Engineer: A tryptophan, second from the end of the chain, marks the site on our target, an FAD-binding FR-type domain-containing protein from Chitinophaga. The binder is a 67-residue minibinder.

Target sequence: MSYLKDKAKAFFMARLGKTARVVATTYITDHLLMVRLQLPDAIKWRSCQHLKFETERSQLRDYTLASWNAATQEATLLIDVGHDGPGSNWARQLQSGSSAVYAGPGGGFHQPTAATHLVCIGDASAIGHFISLYLRKAPAQQFHTLVSHHQPLPAQLLEMPVTTILNYTSGMIEWLTQRDLPMNDTTFYVAGQVRLVVQTRKLLKQLGATHIKPAGFWE

Starting binder: KEKTVEDIEDFYMEYYEKLKKEGGKSAQDILKDLEQLSAENFDSAYYSQSQVSDAVYIVFYLYFKLS

Folding the sequences together gives this model.
Amino acid sequence: MSYLKDKAKAFFMARLGKTARVVATTYITDHLLMVRLQLPDAIKWRSCQHLKFETERSQLRDYTLASWNAATQEATLLIDVGHDGPGSNWARQLQSGSSAVYAGPGGGFHQPTAATHLVCIGDASAIGHFISLYLRKAPAQQFHTLVSHHQPLPAQLLEMPVTTILNYTSGMIEWLTQRDLPMNDTTFYVAGQVRLVVQTRKLLKQLGATHIKPAGFWE
Amino acid sequence: KEKTVEDIEDFYMEYYEKLKKEGGKSAQDILKDLEQLSAENFDSAYYSQSQVSDAVYIVFYLYFKLS
């Protein structure tokens, strides 16, 4: 079975793969890597699209375009490198001038709703997903992002305001209870590890949330 | 409540059998179809993007390489 999956992945990339060039890499924290890529082709970018990357051992990983600059054909990715795996290992080896083989874009199923409040909650793997929503929101919408991370993140990432939650469950509950969000006019985006997404959606429903858009990225 | 990778694979094999009978779809059309079907049929909180992607690669391989 794993042999067939590996052949299928290699065949997929052989047929559809394109080569991007890494322009720059920057560690935001020891577990969060920002990568700027120049693509050979333009993208008609919309929020929450991803590219599929060839990583170690022919494994493929999806990473969300946090932003897109059409003038330079540059995509920015935020990659969680705080765990072992083909994607993290591959990403840690990237440097300016590296080549990256990718296919896509795919996804794009989450977009800013018309709600007055947009609230994003998740782990570091979802930061790019949240930034793309932030950059595509209407100017008047209120936007909040709560990110589980083992150390403080910058207060802003690509202009998106970030609240770091060091103790996920208690921090999220405290943040939500300090605010009087109109739940019928708030959209929650919850993304990251499946177990975190499931637990968070359940908690949000218990707290009265009615508009929840989940996305599980990894187990 | 978790569903298995086999549930995803079985769903996509049904699409593959339909695709094999009808033919004529481009690689891009197949990828678009598979993503849309995933969004319509699987709760994205319970089925990770990684799990869905693996099934897509298998269908793509079977259709283009082995057909």

Analyst: That is target W218, in a terminal loop. The site also includes strands bearing H50, K52 and D62, and a helix bearing F11 and F12. Every structure and binding outcome here is computed, not measured. Each trial is compared with the parent, the best design so far.

Engineer: What does Q49S+S50L do to complex formation?

Analyst: It is predicted to leave it about the same. In binder helix 3, Q49 hydrogen-bonds to target H50, D62 and the G216 backbone, while S50 grazes target F217. Neither replacement holds a steady contact, so the contacts don't explain this tolerance.

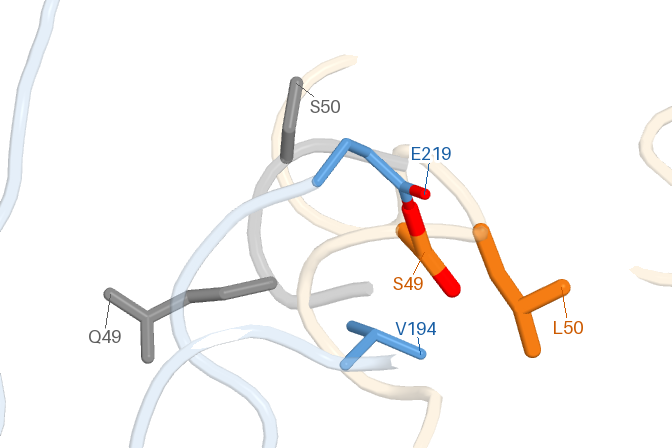
Q49S+S50L near target V194 and E219, with the old binder laid onto the new pose, old side chains gray, new ones orange and target residues blue. Only one of the repeated predictions is pictured each time, with dashes for its possible hydrogen bonds; the discussion ignores those that don't recur across predictions.

Engineer: Would A27L+Q28V strengthen the binder's grip?

Analyst: No, the predicted grip weakens. Both helix 2 positions initially skim target L16. Leucine now rests against it and valine loses touch, while binder S53 loses its hydrogen bonds to target K52 and D62. Those losses may outweigh the added packing.

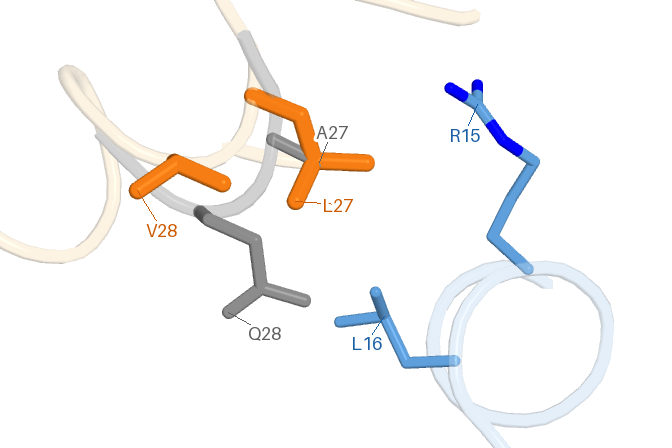
A27L+Q28V beside target R15 and L16.

Engineer: S44G+Y57A: keep or toss?

Analyst: Toss; predicted binding worsens. Binder Y57 lies against target A8, K9, F12, K52 and L60 and hydrogen-bonds to K52, whereas alanine reaches only A8 and K9. In the binder's loop, glycine gives up serine's hydrogen bond to the target P214 backbone. Either loss could be responsible.

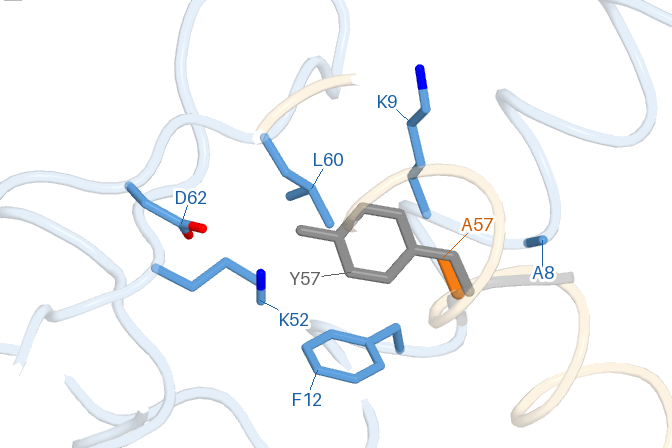
Y57A among target A8, K9, F12, K52, L60 and D62.

Engineer: Does the binder do better with Y61I+F64E?

Analyst: No, it is predicted to bind worse. In helix 3, isoleucine keeps target A8 and F11 and adds F12, but lacks tyrosine's reach to L4 and K7. Glutamate still meets target F11 and replaces packing against R15 with a salt bridge. This target helix may prefer broad aromatic surfaces.

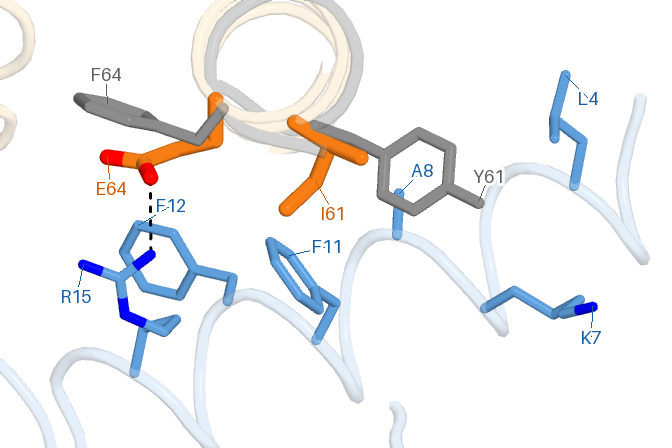
Y61I+F64E with target L4, K7, A8, F11, F12 and R15.

Engineer: How would you rate Q49L+F64L?

Analyst: Harmful, by prediction. Binder L49 keeps the backbone bond to target G216 and meets F217, but its side chain cannot hydrogen-bond to H50 or D62. Binder L64 retains target F11 and loses R15. Since Q49S shed those bonds harmlessly, position 64 is suspect, though not isolated.

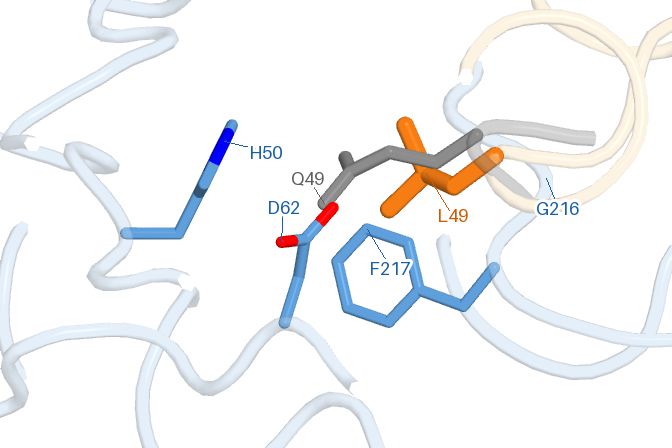
Q49L with target H50, D62, G216 and F217.

Engineer: Does A27L alone disrupt association?

Analyst: Yes, modelled association suffers. Leucine presses against target R15 and L16, which alanine only brushes. Meanwhile binder F64 loses target R15, and binder Q49 loses target D62. Extra bulk here may nudge the binder out of position.

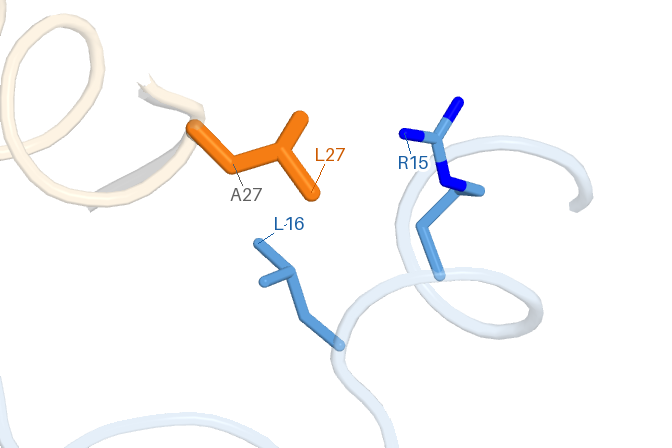
A27L beside target R15 and L16.

Engineer: What do you expect of E35T+I58W?

Analyst: Complex formation is predicted to be disfavoured. In the parent, E35 lies against target G106 and F109 and hydrogen-bonds to the G107 backbone, while binder I58 covers target L4 and K5. The variant cannot be placed reliably, so its contacts offer no explanation.

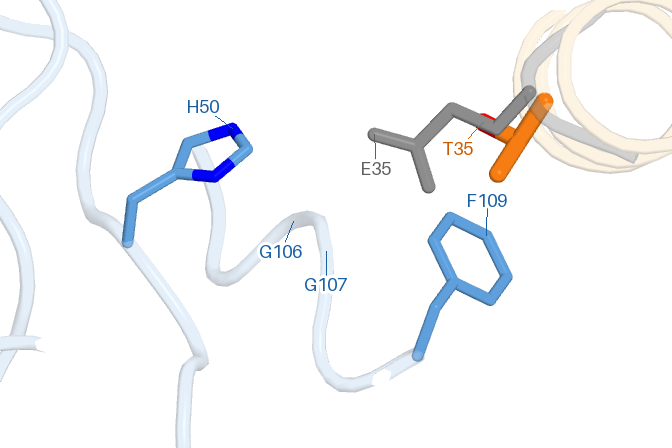
E35T with target H50, G106, G107 and F109.

Engineer: Would S48R+F60L tighten the grip?

Analyst: No, it is expected to loosen. Arginine in the binder's loop replaces a hydrogen bond to target E219 with a salt bridge and spreads along F217 and W218. But binder F60 covers target F11, F12, R15 and L16, and leucine holds none steadily. Binder L31 also loses target F12, so reduced hydrophobic packing may be the cost.

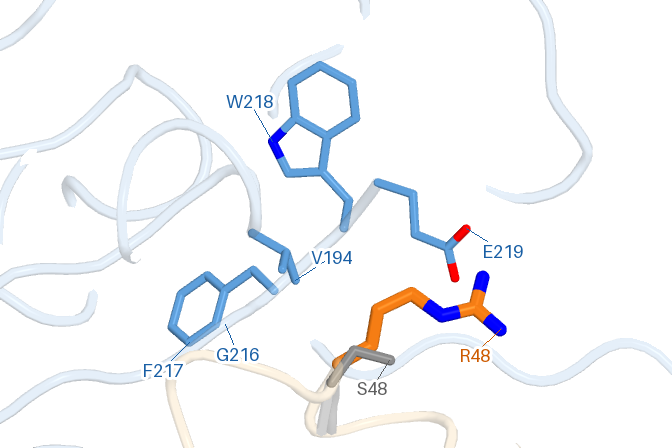
S48R near target F217, W218 and E219.

Engineer: Keep or toss A39M+Q51N?

Analyst: Either; predicted binding is about the same, so the parent stays. Methionine in helix 2 meets target F109 as alanine does, and the shorter asparagine in helix 3 nearly loses target E219. Both positions appear to allow some variation.

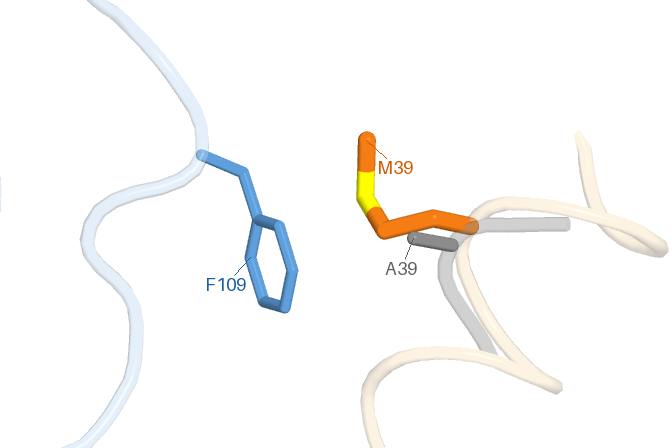
A39M beside target F109.

Engineer: Is binding better with A27W+S48Q?

Analyst: No, the prediction is worse. Tryptophan leans on target R15 and L16. Glutamine keeps serine's hydrogen bond to target E219 and adds packing, but binder Q49 loses target D62 and binder Q51 loses E219. This fits a penalty for bulk at binder position 27, though either mutation could contribute.

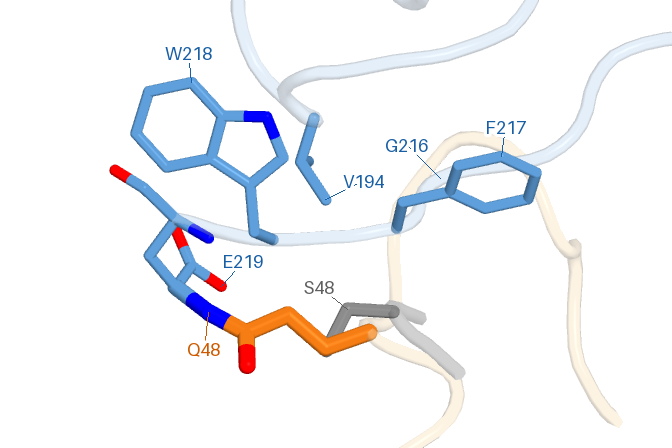
S48Q near target F217, W218 and E219.

Engineer: How does E35Q+F64A rate?

Analyst: Very harmful, according to the prediction. Glutamine removes the charge from the binder residue facing target G106, G107 and F109. Alanine removes the ring that covers target F11 and R15. No dependable bound arrangement emerges, so the cause stays open.

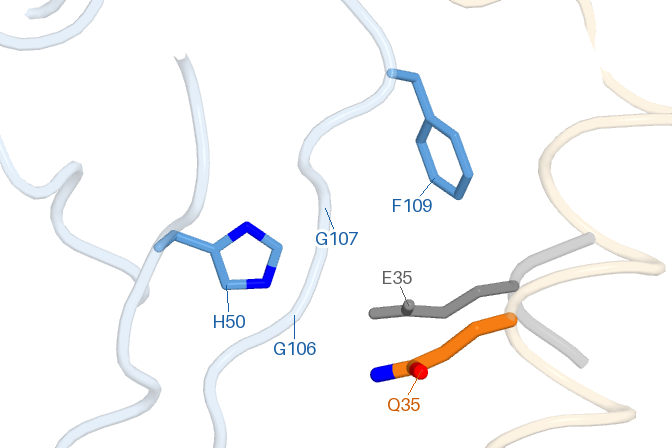
E35Q with target H50, G106, G107 and F109.

Engineer: Does Q36V+F60P disrupt association?

Analyst: No, computed association is essentially unaffected, and the parent stays. Valine settles against target F109, which glutamine hardly reaches. Proline keeps only target F12 from phenylalanine's partners and would ordinarily strain a helix. The valine may compensate, but the contacts don't settle it.

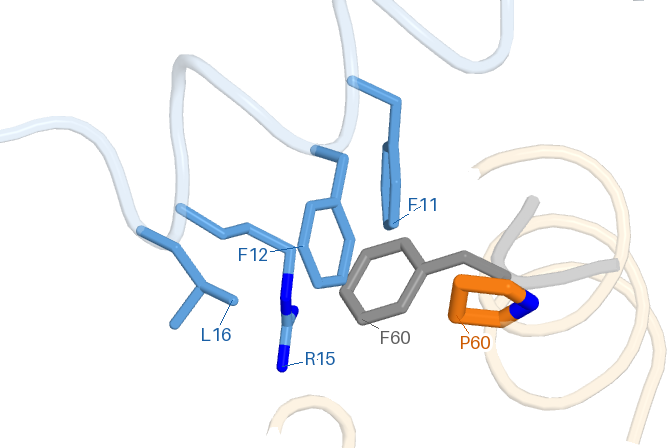
F60P with target F11, F12, R15 and L16.

Engineer: What does L31V do to complex formation?

Analyst: It is predicted to be strongly favoured, and this becomes the parent. Valine in helix 2 meets target F12, as leucine does. Elsewhere, binder E35 gains a hydrogen bond to target H50 and a salt bridge to K52, and binder S48 reaches target F217. Binder E9 and Y57 lose polar links to target K5 and K52, respectively. The shorter side chain may let the helix seat better.

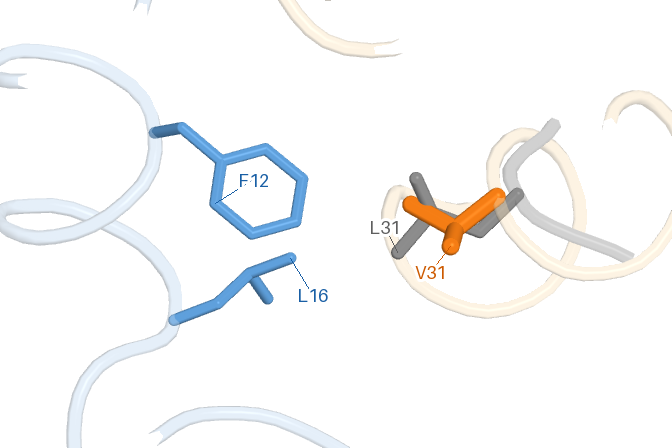
L31V beside target F12 and L16.

Engineer: Would Q49D strengthen that parent's grip?

Analyst: No, the predicted grip is far weaker. Glutamine hydrogen-bonds to target D62, whereas aspartate puts a negative charge beside that acid. The backbone bond to target G216 survives, but binder S50 loses its own to target F217. Repulsion is the likely cause, given that uncharged serine is tolerated in the earlier parent.

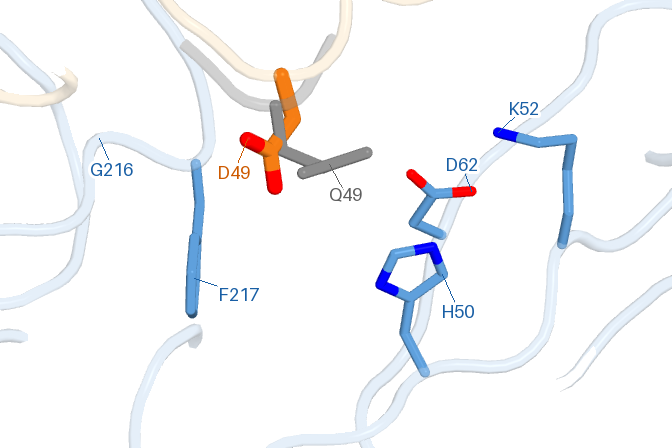
Q49D with target H50, K52, D62, G216 and F217.

Engineer: V56I+F60I: keep or toss?

Analyst: Keep; predicted binding improves, making this the parent. Binder position 56 only grazes target F12, before and after. Binder I60 retains target F11 and F12 while releasing R15 and L16, and binder Q49 gains target F217. Isoleucine may fit the aromatic pair more neatly, but neither mutation can be credited alone.

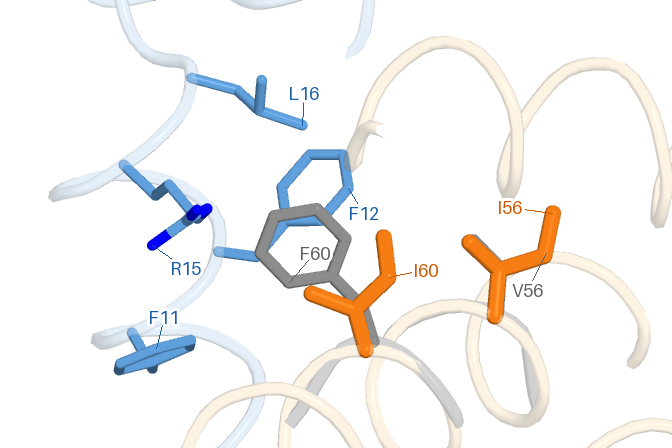
V56I+F60I with target F11, F12, R15 and L16.

Engineer: Does it bind better with S48N+I60Q?

Analyst: No, far worse in the prediction. Asparagine touches target F217 but loses serine's contact with W218 and hydrogen bond to E219. Glutamine keeps target F12 and loses F11, while binder A27, Q28 and V31 come away from the same helix. A polar amide probably suits that oily patch poorly, though the loop mutation may matter too.

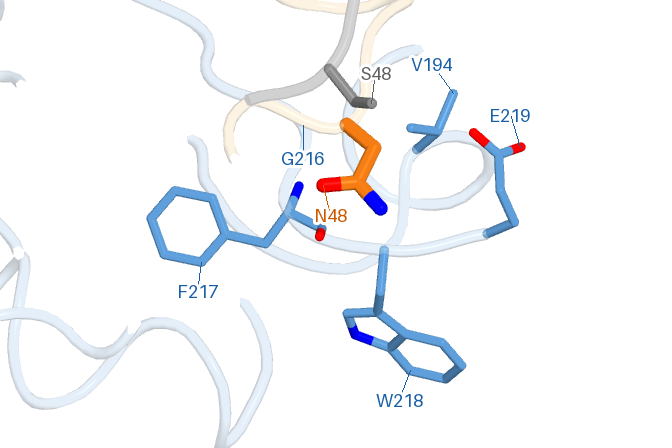
S48N near target F217, W218 and E219.

Engineer: How would you rate D10K?

Analyst: Most likely neutral, as modelled, so the parent stays. The mutation reverses a charge in binder helix 1, where neither side chain makes lasting contact with the target.

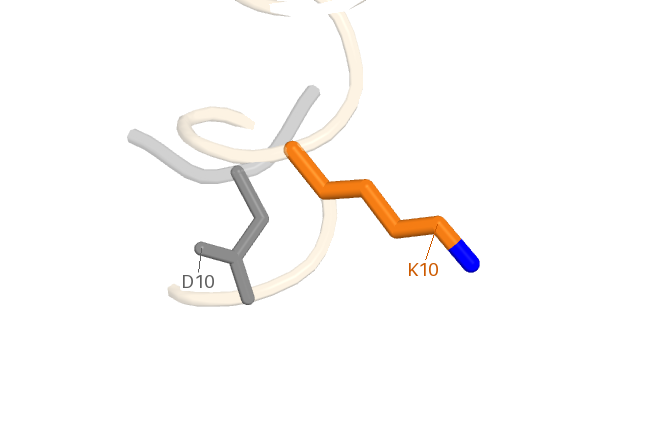
D10K, with no target residue close enough to draw.

Engineer: Does D10K+K65V disrupt association?

Analyst: No, association is predicted to improve, and both mutations are carried forward. Binder position 10 still makes no steady contact. Neither does K65 in this parent, but valine there rests against target F11. Since D10K alone is neutral, the gain probably comes from this added hydrophobic contact.

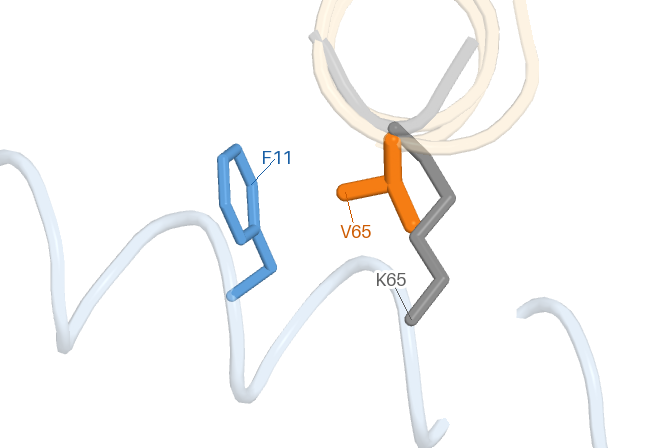
K65V beside target F11.

Engineer: Which design comes out best overall?

Analyst: The one carrying D10K+L31V+V56I+F60I+K65V. It is predicted to bind far better than the start, with a confidently modelled interface.

Its sequence: KEKTVEDIEKFYMEYYEKLKKEGGKSAQDIVKDLEQLSAENFDSAYYSQSQVSDAIYIVIYLYFVLS

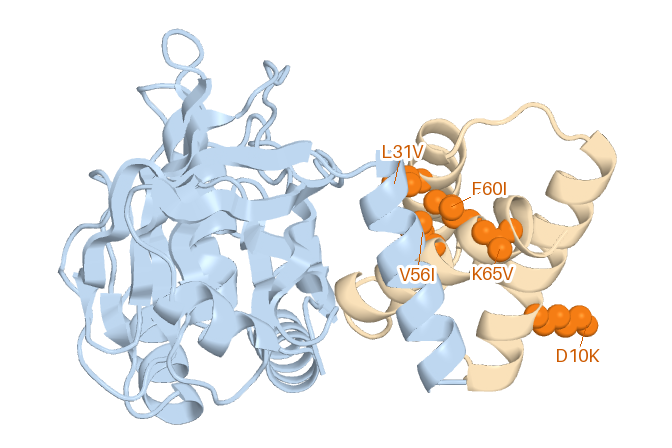
The whole final complex, with the target pale blue, the binder pale orange and side chains that differ from the start as orange spheres.

Engineer: What does this target want from a binder?

Analyst: The predictions favour compact, branched hydrophobic side chains around target F11 and F12, supplied by binder V31, I60 and V65. The evidence is clearest for V31, while position 60 always changes with a partner. They also favour keeping the binder's aromatic Y57, Y61 and F64 along that target helix, with I58 against target L4 and K5, although support for these comes from paired mutations.

Across the rest of the site, the favoured design has E35 at the target's G107 loop, a small S48 beside target W218 and E219, and uncharged Q49 and S53 hydrogen-bonding to target D62. Binder S44, Q49 and S50 pair their backbones with target G216 and F217, and binder D43 forms a salt bridge with target R201.

The predictions argue most directly against a negative charge at binder position 49 and bulk at 27. Less directly, they caution against a polar side chain at 60, a larger one at 48, and replacing E35 or the aromatics at 57, 61 and 64.